Student: Which surface of the target does this nanobody cover?

Tutor: A patch of helix, strand and loops, mixing acidic and hydrophobic side chains, on a DUF6894 family protein from Qipengyuania. All structures and binding effects here are computed and would need experiments to confirm them.

Student: The target sequence is: MDTSMPRYFFDLHDNFTETDDLGTELLDDPAARIAAVQFAGEVLKNEPEILEVGTLQIDARDTEGNILFTVDIRLKDRR

The starting binder, our first reference, is: QVQLVESGGGLAKPGGSLRLSCVATGTLFAVLSRGWYRQAPGKDRELVAEIRSSGRTNYADSVKGRFTISRDDAKNAVYLQMSDLKSEDTAVYYCNIAKLRPDGGSVLLYEYWGQGTRVTVSS

Computed backbone of the complex, before any changes:
Amino acid sequence: MDTSMPRYFFDLHDNFTETDDLGTELLDDPAARIAAVQFAGEVLKNEPEILEVGTLQIDARDTEGNILFTVDIRLKDRR
Amino acid sequence: QVQLVESGGGLAKPGGSLRLSCVATGTLFAVLSRGWYRQAPGKDRELVAEIRSSGRTNYADSVKGRFTISRDDAKNAVYLQMSDLKSEDTAVYYCNIAKLRPDGGSVLLYEYWGQGTRVTVSS
């Protein structure tokens, strides 16, 4: 029985690809989804202007490199 | 995991120019800001210039109009062009990177510092 928590990696995509080489341990996939959203929130809180020229995209990866889900955020100008 | 190497410091005369360079090695992601700080003997370290991930720049009042920060993402580099140098600019200049990282259900701020490069301005 494996007692260690799964490790997740959160990659940012913007003007250049940034990969998470260290990762972090989280309880399970639902916890990883929440962590990804919180990560996106902190990025936007600190740099709200990042959405003016593009989107904020975060890919969550497992230890085998599989992309499990993506958080994708955009500002859409409707005027 | 990020290592910063500064270069370009040295001796300058008043009115002269220097260009500081800082090259980052290691993996960069979620970088919020890249910047230059300086510390003169017996004084606290102070912000000189920063460039945010959005491209917005901030400068200390004492250097506005004389110093320009820039970055080259292909080289993982940040630069400080210093012009019209004054004796008051004498200090050790440090490169700084601040970034966010998810850590166990929290999002933490991490800062990395170079070892510094000395700038001396004297007549």

Tutor: Numbering is sequential along each chain, without an antibody scheme. Swapped residues are the binder's, and the partners they touch are the target's.

Student: In CDR1, Phe29 rests on Glu18, Thr19 and Asp20; in CDR3, Leu100 meets Glu42 and Val43. Is valine in place of Phe29, with asparagine in place of Leu100, harmful or helpful?

Tutor: Harmful, the prediction suggests, with no reliable pose. Both swaps remove hydrophobic surface, which probably matters.

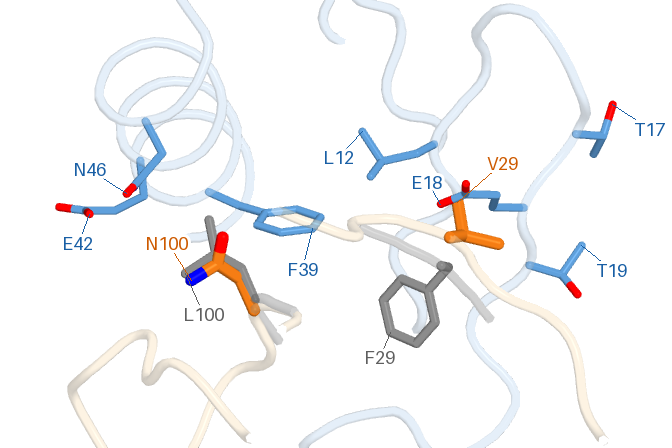
Valine 29 and asparagine 100 (orange) overlaid on the earlier pose, with old side chains gray and target residues, including Glu18 and Glu42, blue. These views use one predicted model apiece and draw its polar contacts as dashes; some don't hold up in repeat predictions, and the text doesn't count them.

Student: Arg52 in CDR2 forms a salt bridge with Glu47; Arg101 touches Leu22 and hydrogen-bonds to Gly23's backbone. What affinity change is expected from alanine in place of Arg52 and tyrosine in place of Arg101?

Tutor: A large predicted decrease. Placement becomes uncertain, perhaps because two positive charges leave an acidic surface.

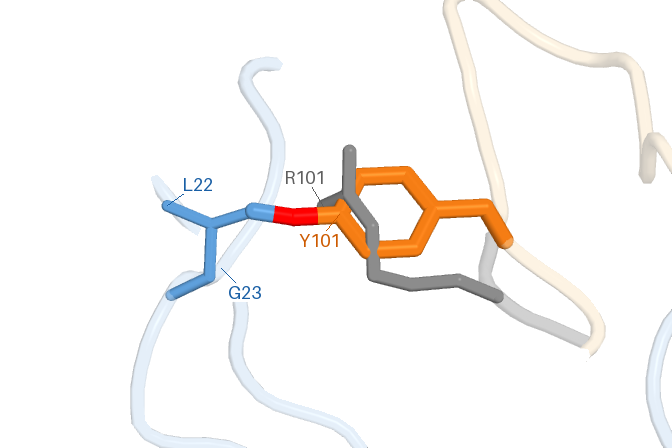
Tyrosine in place of Arg101, near target Leu22 and Gly23.

Student: Ser53 touches Glu47, and Gly104 makes a backbone hydrogen bond to Thr24. With aspartate in place of each, does the binder hold on differently?

Tutor: Yes, its modelled hold is far weaker, without a settled pose. The acidic target may repel the added carboxylates.

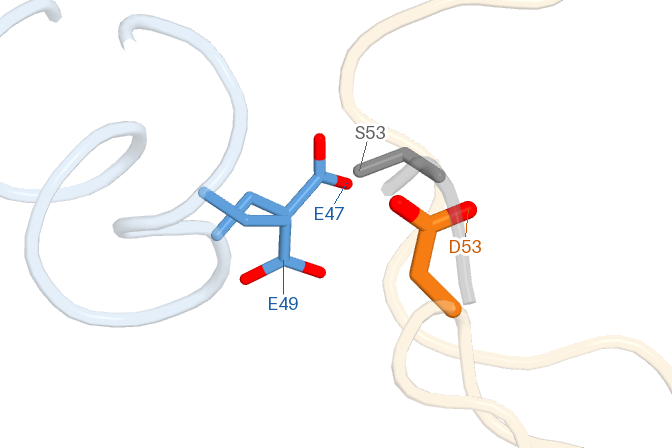
Aspartate in place of Ser53, near target Glu47 and Glu49.

Student: Does isoleucine in place of Leu28, which grazes Glu18, hurt or help?

Tutor: Neither, by prediction, so leucine stays. Isoleucine only brushes Glu18 and Thr19, suggesting a peripheral position.

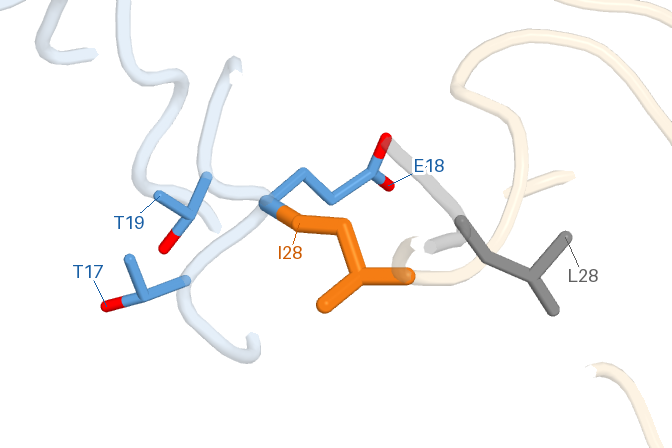
Isoleucine in place of Leu28, near target Glu18 and Thr19.

Student: Arg56 pairs with Glu49. What about tyrosine in place of Arg56, plus phenylalanine in place of Gly104, Thr24's partner?

Tutor: Expected affinity falls sharply, leaving no dependable pose. A lost salt bridge or a crowded loop could be responsible.

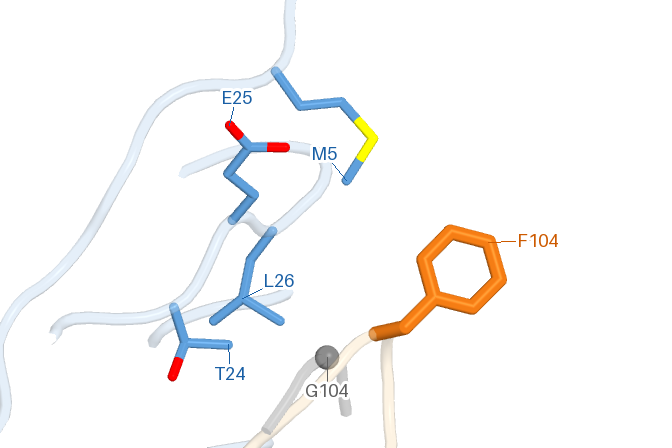
Phenylalanine in place of Gly104, near target Thr24 and Leu26.

Student: Pro102 sits against Phe10 and Phe39, while Asp103 skims Thr24. Does valine in place of each alter the hold?

Tutor: Yes, it is predicted to loosen. The contacts are unclear, but proline's rigidity may help shape CDR3.

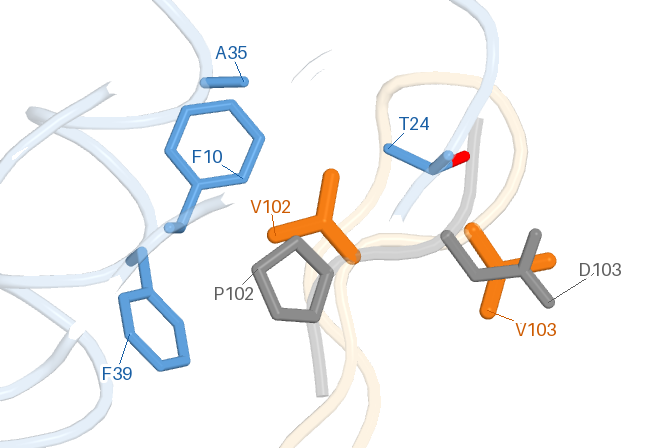
Valines in place of Pro102 and Asp103, near target Phe10, Thr24 and Phe39.

Student: Is serine in place of Asp103 alone, beside Thr24, harmful or helpful?

Tutor: Harmful, as computed. Serine still skims Thr24, but binder residues 29, 53 and 54 each lose a contact, suggesting an indirect effect.

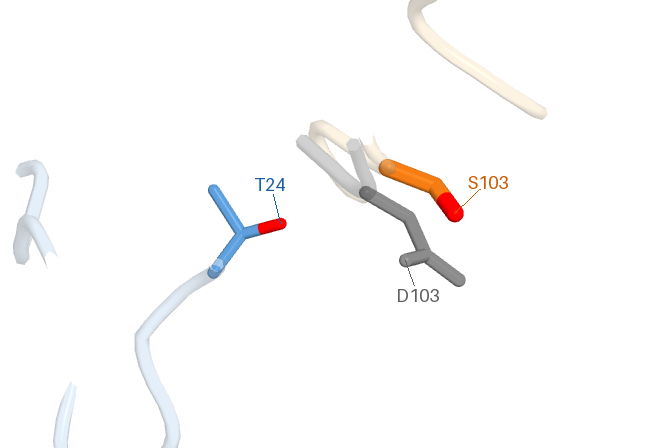
Serine in place of Asp103, near target Thr24.

Student: What is expected from tyrosine in place of Phe29, lying along Glu18 to Asp20, and aspartate in place of Ser106, which lacks a steady partner?

Tutor: An increase in predicted affinity, making this the reference. Tyr29 hydrogen-bonds to Phe10's backbone and touches Leu12, Thr19, Asp20 and Phe39. Its hydroxyl plausibly anchors the ring, though Asp106, still without a partner, may contribute.

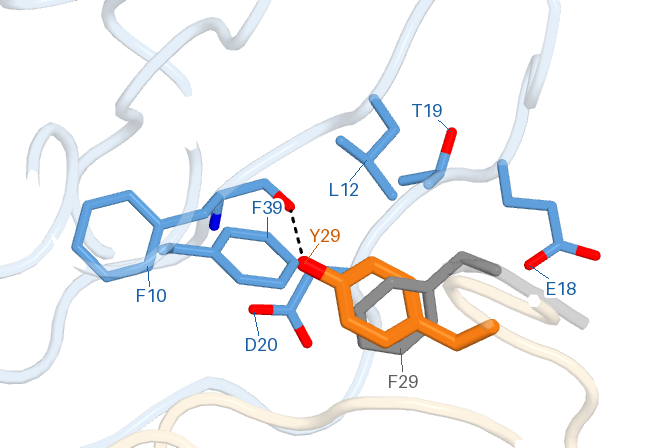
Tyrosine in place of Phe29, near target Phe10, Leu12 and Phe39.

Student: Arg101 now pairs with Asp20, Pro102 meets both phenylalanines, and Gly104 bonds to Thr24. Does the hold change with aspartate in place of Arg101, leucine in place of Pro102 and tyrosine in place of Gly104?

Tutor: Yes, much of the modelled hold goes, and no clear pose emerges. Charge reversal beside Asp20 and added bulk are both suspects.

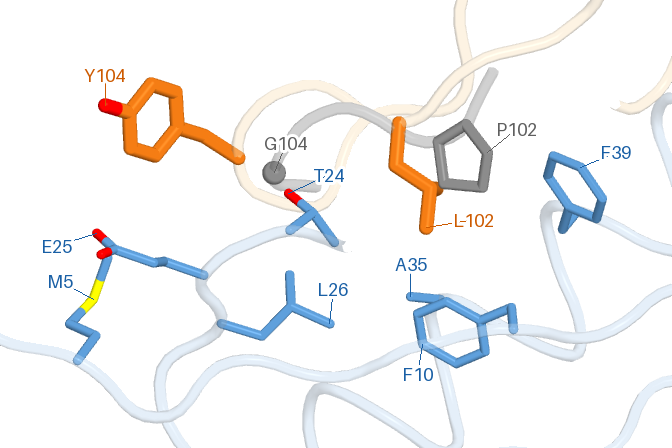
Leucine and tyrosine in place of Pro102 and Gly104, near target Phe10, Thr24 and Phe39.

Student: Thr27 grazes Asp21, while Arg56 and Arg101 pair with Glu49 and Asp20. Do valine in place of Thr27, leucine in place of Arg56 and threonine in place of Arg101 help or harm?

Tutor: They harm predicted binding greatly. Placement is unreliable, possibly because two salt bridges disappear together.

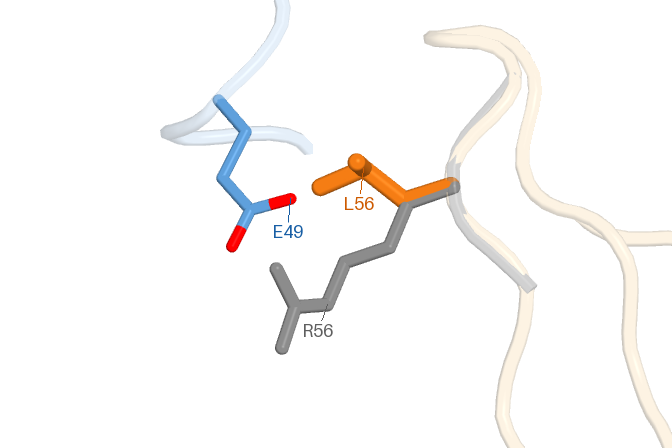
Leucine in place of Arg56, overlaid on the earlier pose near target Glu49.

Student: How does affinity respond to phenylalanine in place of Pro102, against Phe10 and Phe39, and serine in place of Gly105, which brushes Leu26 and Gln38?

Tutor: No change to speak of is expected, so the reference stands. Phe102 keeps both partners and adds Thr24 and Ala35, but shifts elsewhere may offset that.

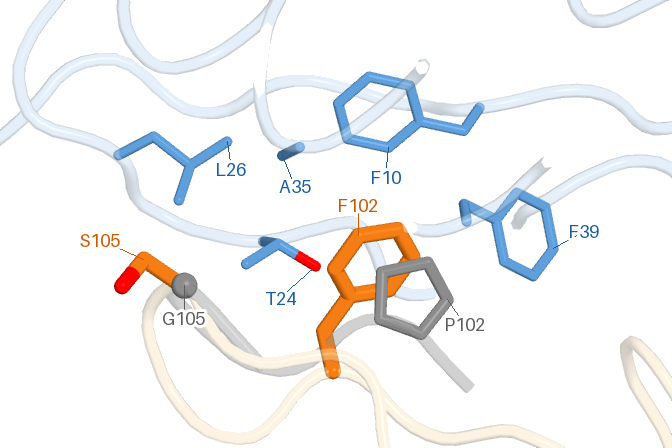
Phenylalanine and serine in place of Pro102 and Gly105, near target Phe10, Ala35 and Phe39.

Student: Tyr29 bonds to Phe10, Arg34 has no steady partner, and Ser54 touches Glu49 and Ile50. Does the grip differ with phenylalanine in place of Tyr29, methionine in place of Arg34 and glycine in place of Ser54?

Tutor: Yes, the computed grip is far weaker, with no trustworthy pose. The starting binder has a pose with Phe29, so the missing hydroxyl is probably not the whole explanation.

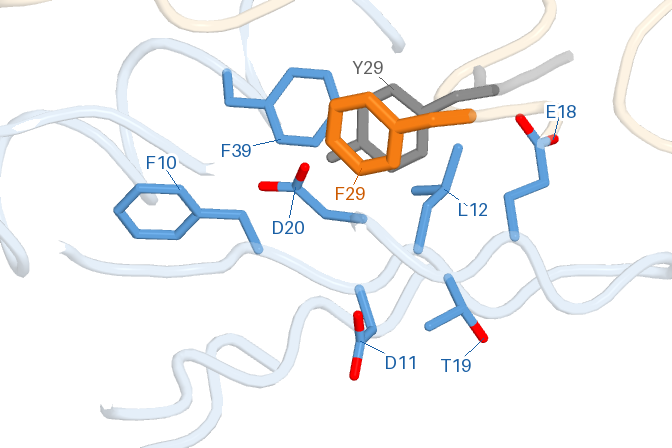
Phenylalanine in place of Tyr29, near target Phe10 and Asp20.

Student: Arg52 pairs with Glu47 and bonds to Asn46's backbone. Is threonine in place of Arg52 harmful or helpful?

Tutor: Very harmful, by prediction. Threonine makes no lasting contact, and the binder's Ser53 and Ser54 lose contacts too, so arginine seems to secure CDR2 here.

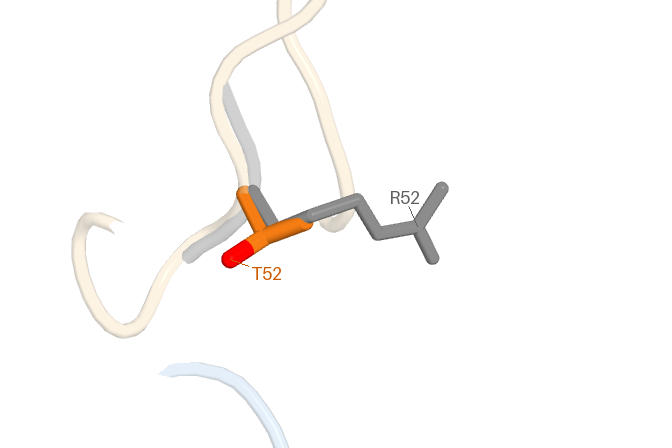
Threonine in place of Arg52, with the old binder overlaid on the new pose.

Student: Tyr110 in CDR3 has no steady target contact. What is expected from leucine in its place?

Tutor: Higher predicted affinity, and a new reference. Leu110 has no partner either; the binder's Leu100 gains Phe39, while Arg101 loses its salt bridge. These contacts don't clearly explain the gain.

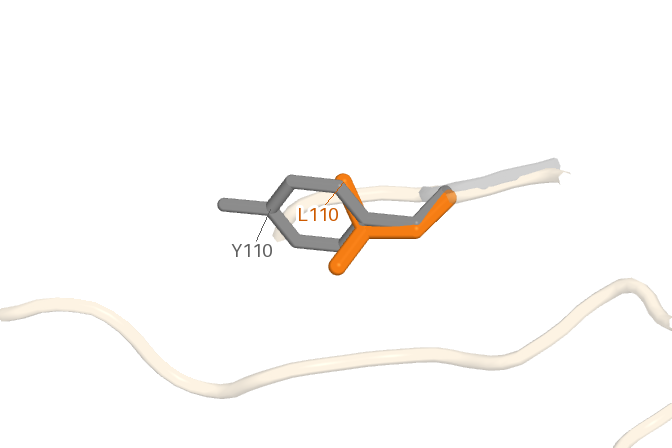
Leucine in place of the binder's Tyr110.

Student: Leu28 grazes Glu18, Gly55 lacks a partner, and Leu100 covers Phe39, Glu42 and Val43. Does the hold change with proline in place of Leu28, alanine in place of Gly55 and arginine in place of Leu100?

Tutor: Yes, it weakens greatly in the model. Arg100 trades that packing for a hydrogen bond to Asn46, and binder Tyr29 loses its bond to Phe10. The hydrophobic patch probably suits leucine better.

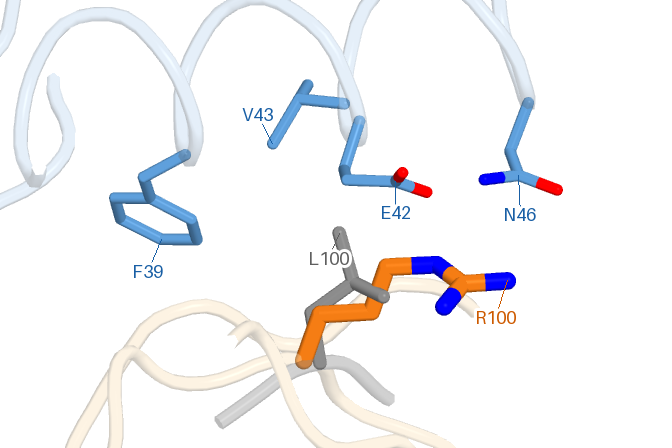
Arginine in place of Leu100, near target Phe39, Val43 and Asn46.

Student: Arg52 and Arg56 pair with Glu47 and Glu49; Ser53 touches Phe16 and bonds to Glu47. Are glycine in place of Arg52, arginine in place of Ser53 and leucine in place of Arg56 harmful or helpful?

Tutor: Helpful, the prediction says, and all three enter the reference. Arg53 forms salt bridges with Asp14 and Glu18, lies against Leu12, Phe16 and Ile50, and makes backbone hydrogen bonds to Asn15 and Glu47. Leu56 rests on Glu49. The new arginine may compensate for those removed, with glycine perhaps making room.

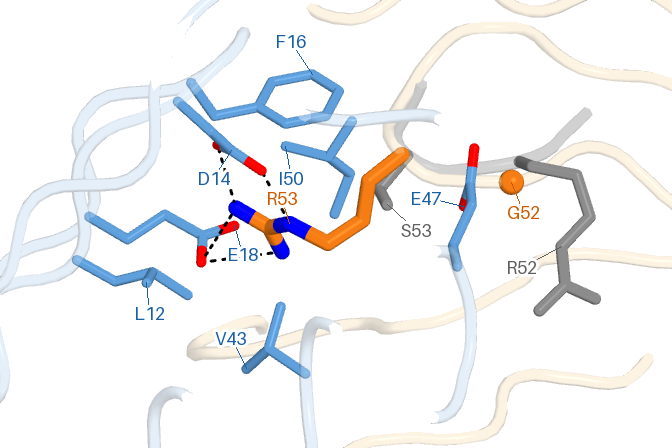
Arginine and glycine in place of Ser53 and Arg52, near target Asp14, Phe16, Glu18 and Glu47.

Student: What affinity change comes with aspartate in place of that Arg53, and leucine in place of Asp103, beside Thr24?

Tutor: A large predicted decrease. Leu103 only skims Thr24, whereas Asp53 faces Asp14, Glu18 and Glu47, making repulsion the likely cause.

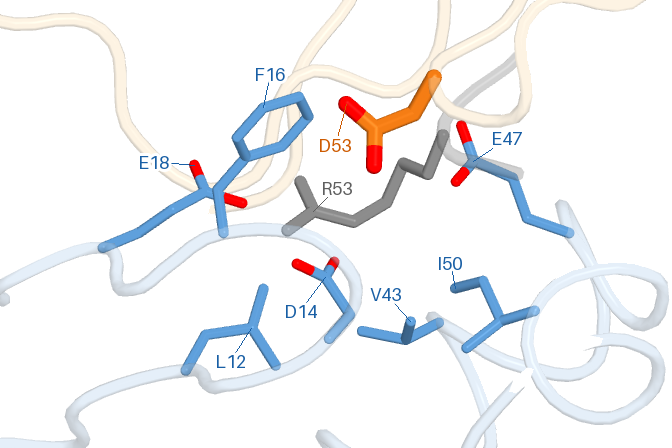
Aspartate in place of Arg53, near target Asp14, Glu18 and Glu47.

Student: Gly52 grazes Glu47, Pro102 meets Phe10 and Phe39, and Gly105 brushes Leu26 and Gln38. Does the grip differ with aspartate in place of Gly52 and tyrosines in place of Pro102 and Gly105?

Tutor: Yes, it is predicted to be far weaker. Asp52 sits near Glu47 and Glu49, and Tyr102 leaves both phenylalanines for Thr24, Leu26 and Ala35. Repulsion and displaced packing may both count.

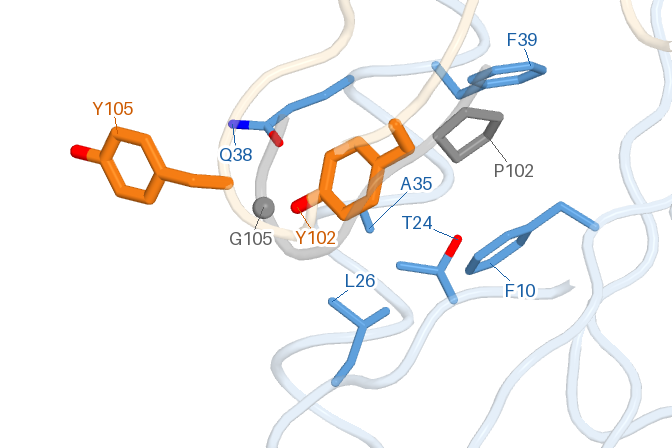
Tyrosines in place of Pro102 and Gly105, near target Leu26, Ala35 and Gln38.

Student: Tyr29 bonds to Phe10, and Val107 touches Phe39 and Glu42. Do glutamate in place of Tyr29 and lysine in place of Val107 help or harm?

Tutor: They harm computed binding greatly, leaving the pose unresolved. Both put charge near the target's Phe39, which probably prefers nonpolar neighbours.

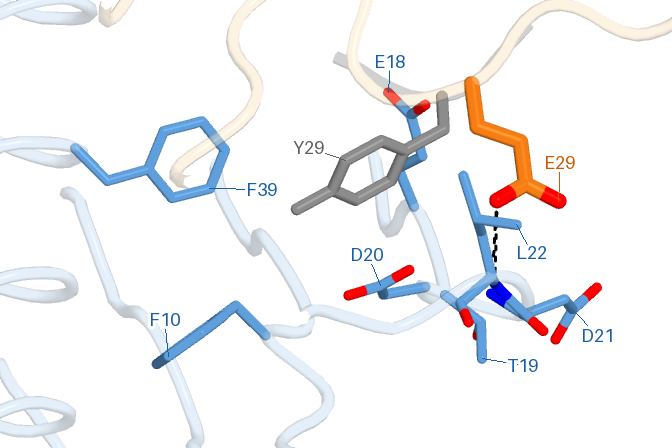
Glutamate in place of Tyr29, near target Phe10, Asp20 and Phe39.

Student: Which design comes out best?

Tutor: The reference carrying Tyr29, Gly52, Arg53, Leu56, Asp106 and Leu110, predicted to bind far better than the start: QVQLVESGGGLAKPGGSLRLSCVATGTLYAVLSRGWYRQAPGKDRELVAEIGRSGLTNYADSVKGRFTISRDDAKNAVYLQMSDLKSEDTAVYYCNIAKLRPDGGDVLLLEYWGQGTRVTVSS

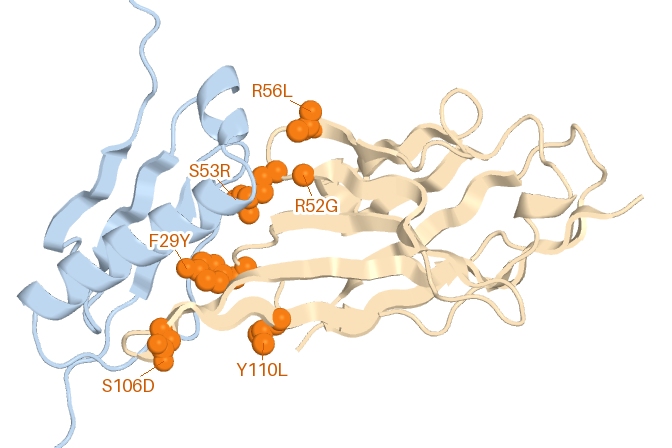
The final complex, with the target pale blue, the binder pale orange and changed side chains as orange spheres.

Student: So what does this target want from a binder?

Tutor: The predictions favor tyrosine at binder position 29, combining ring packing with a hydrogen bond to the target's backbone. They favor an arginine in CDR2, best at 53 alongside Gly52 and Leu56, where it crosses hydrophobic residues to reach the target's Asp14 and Glu18.

In CDR3, they favor nonpolar Leu100, Pro102 and Val107 around the target's Phe39, with phenylalanine apparently tolerated at 102. Asp103 and Leu110 seem to help indirectly. Arg101 and Gly104 look worth keeping, though neither is swapped alone. The predictions argue against acidic side chains at 52 or 53, charges facing Phe39, and bulk at 104.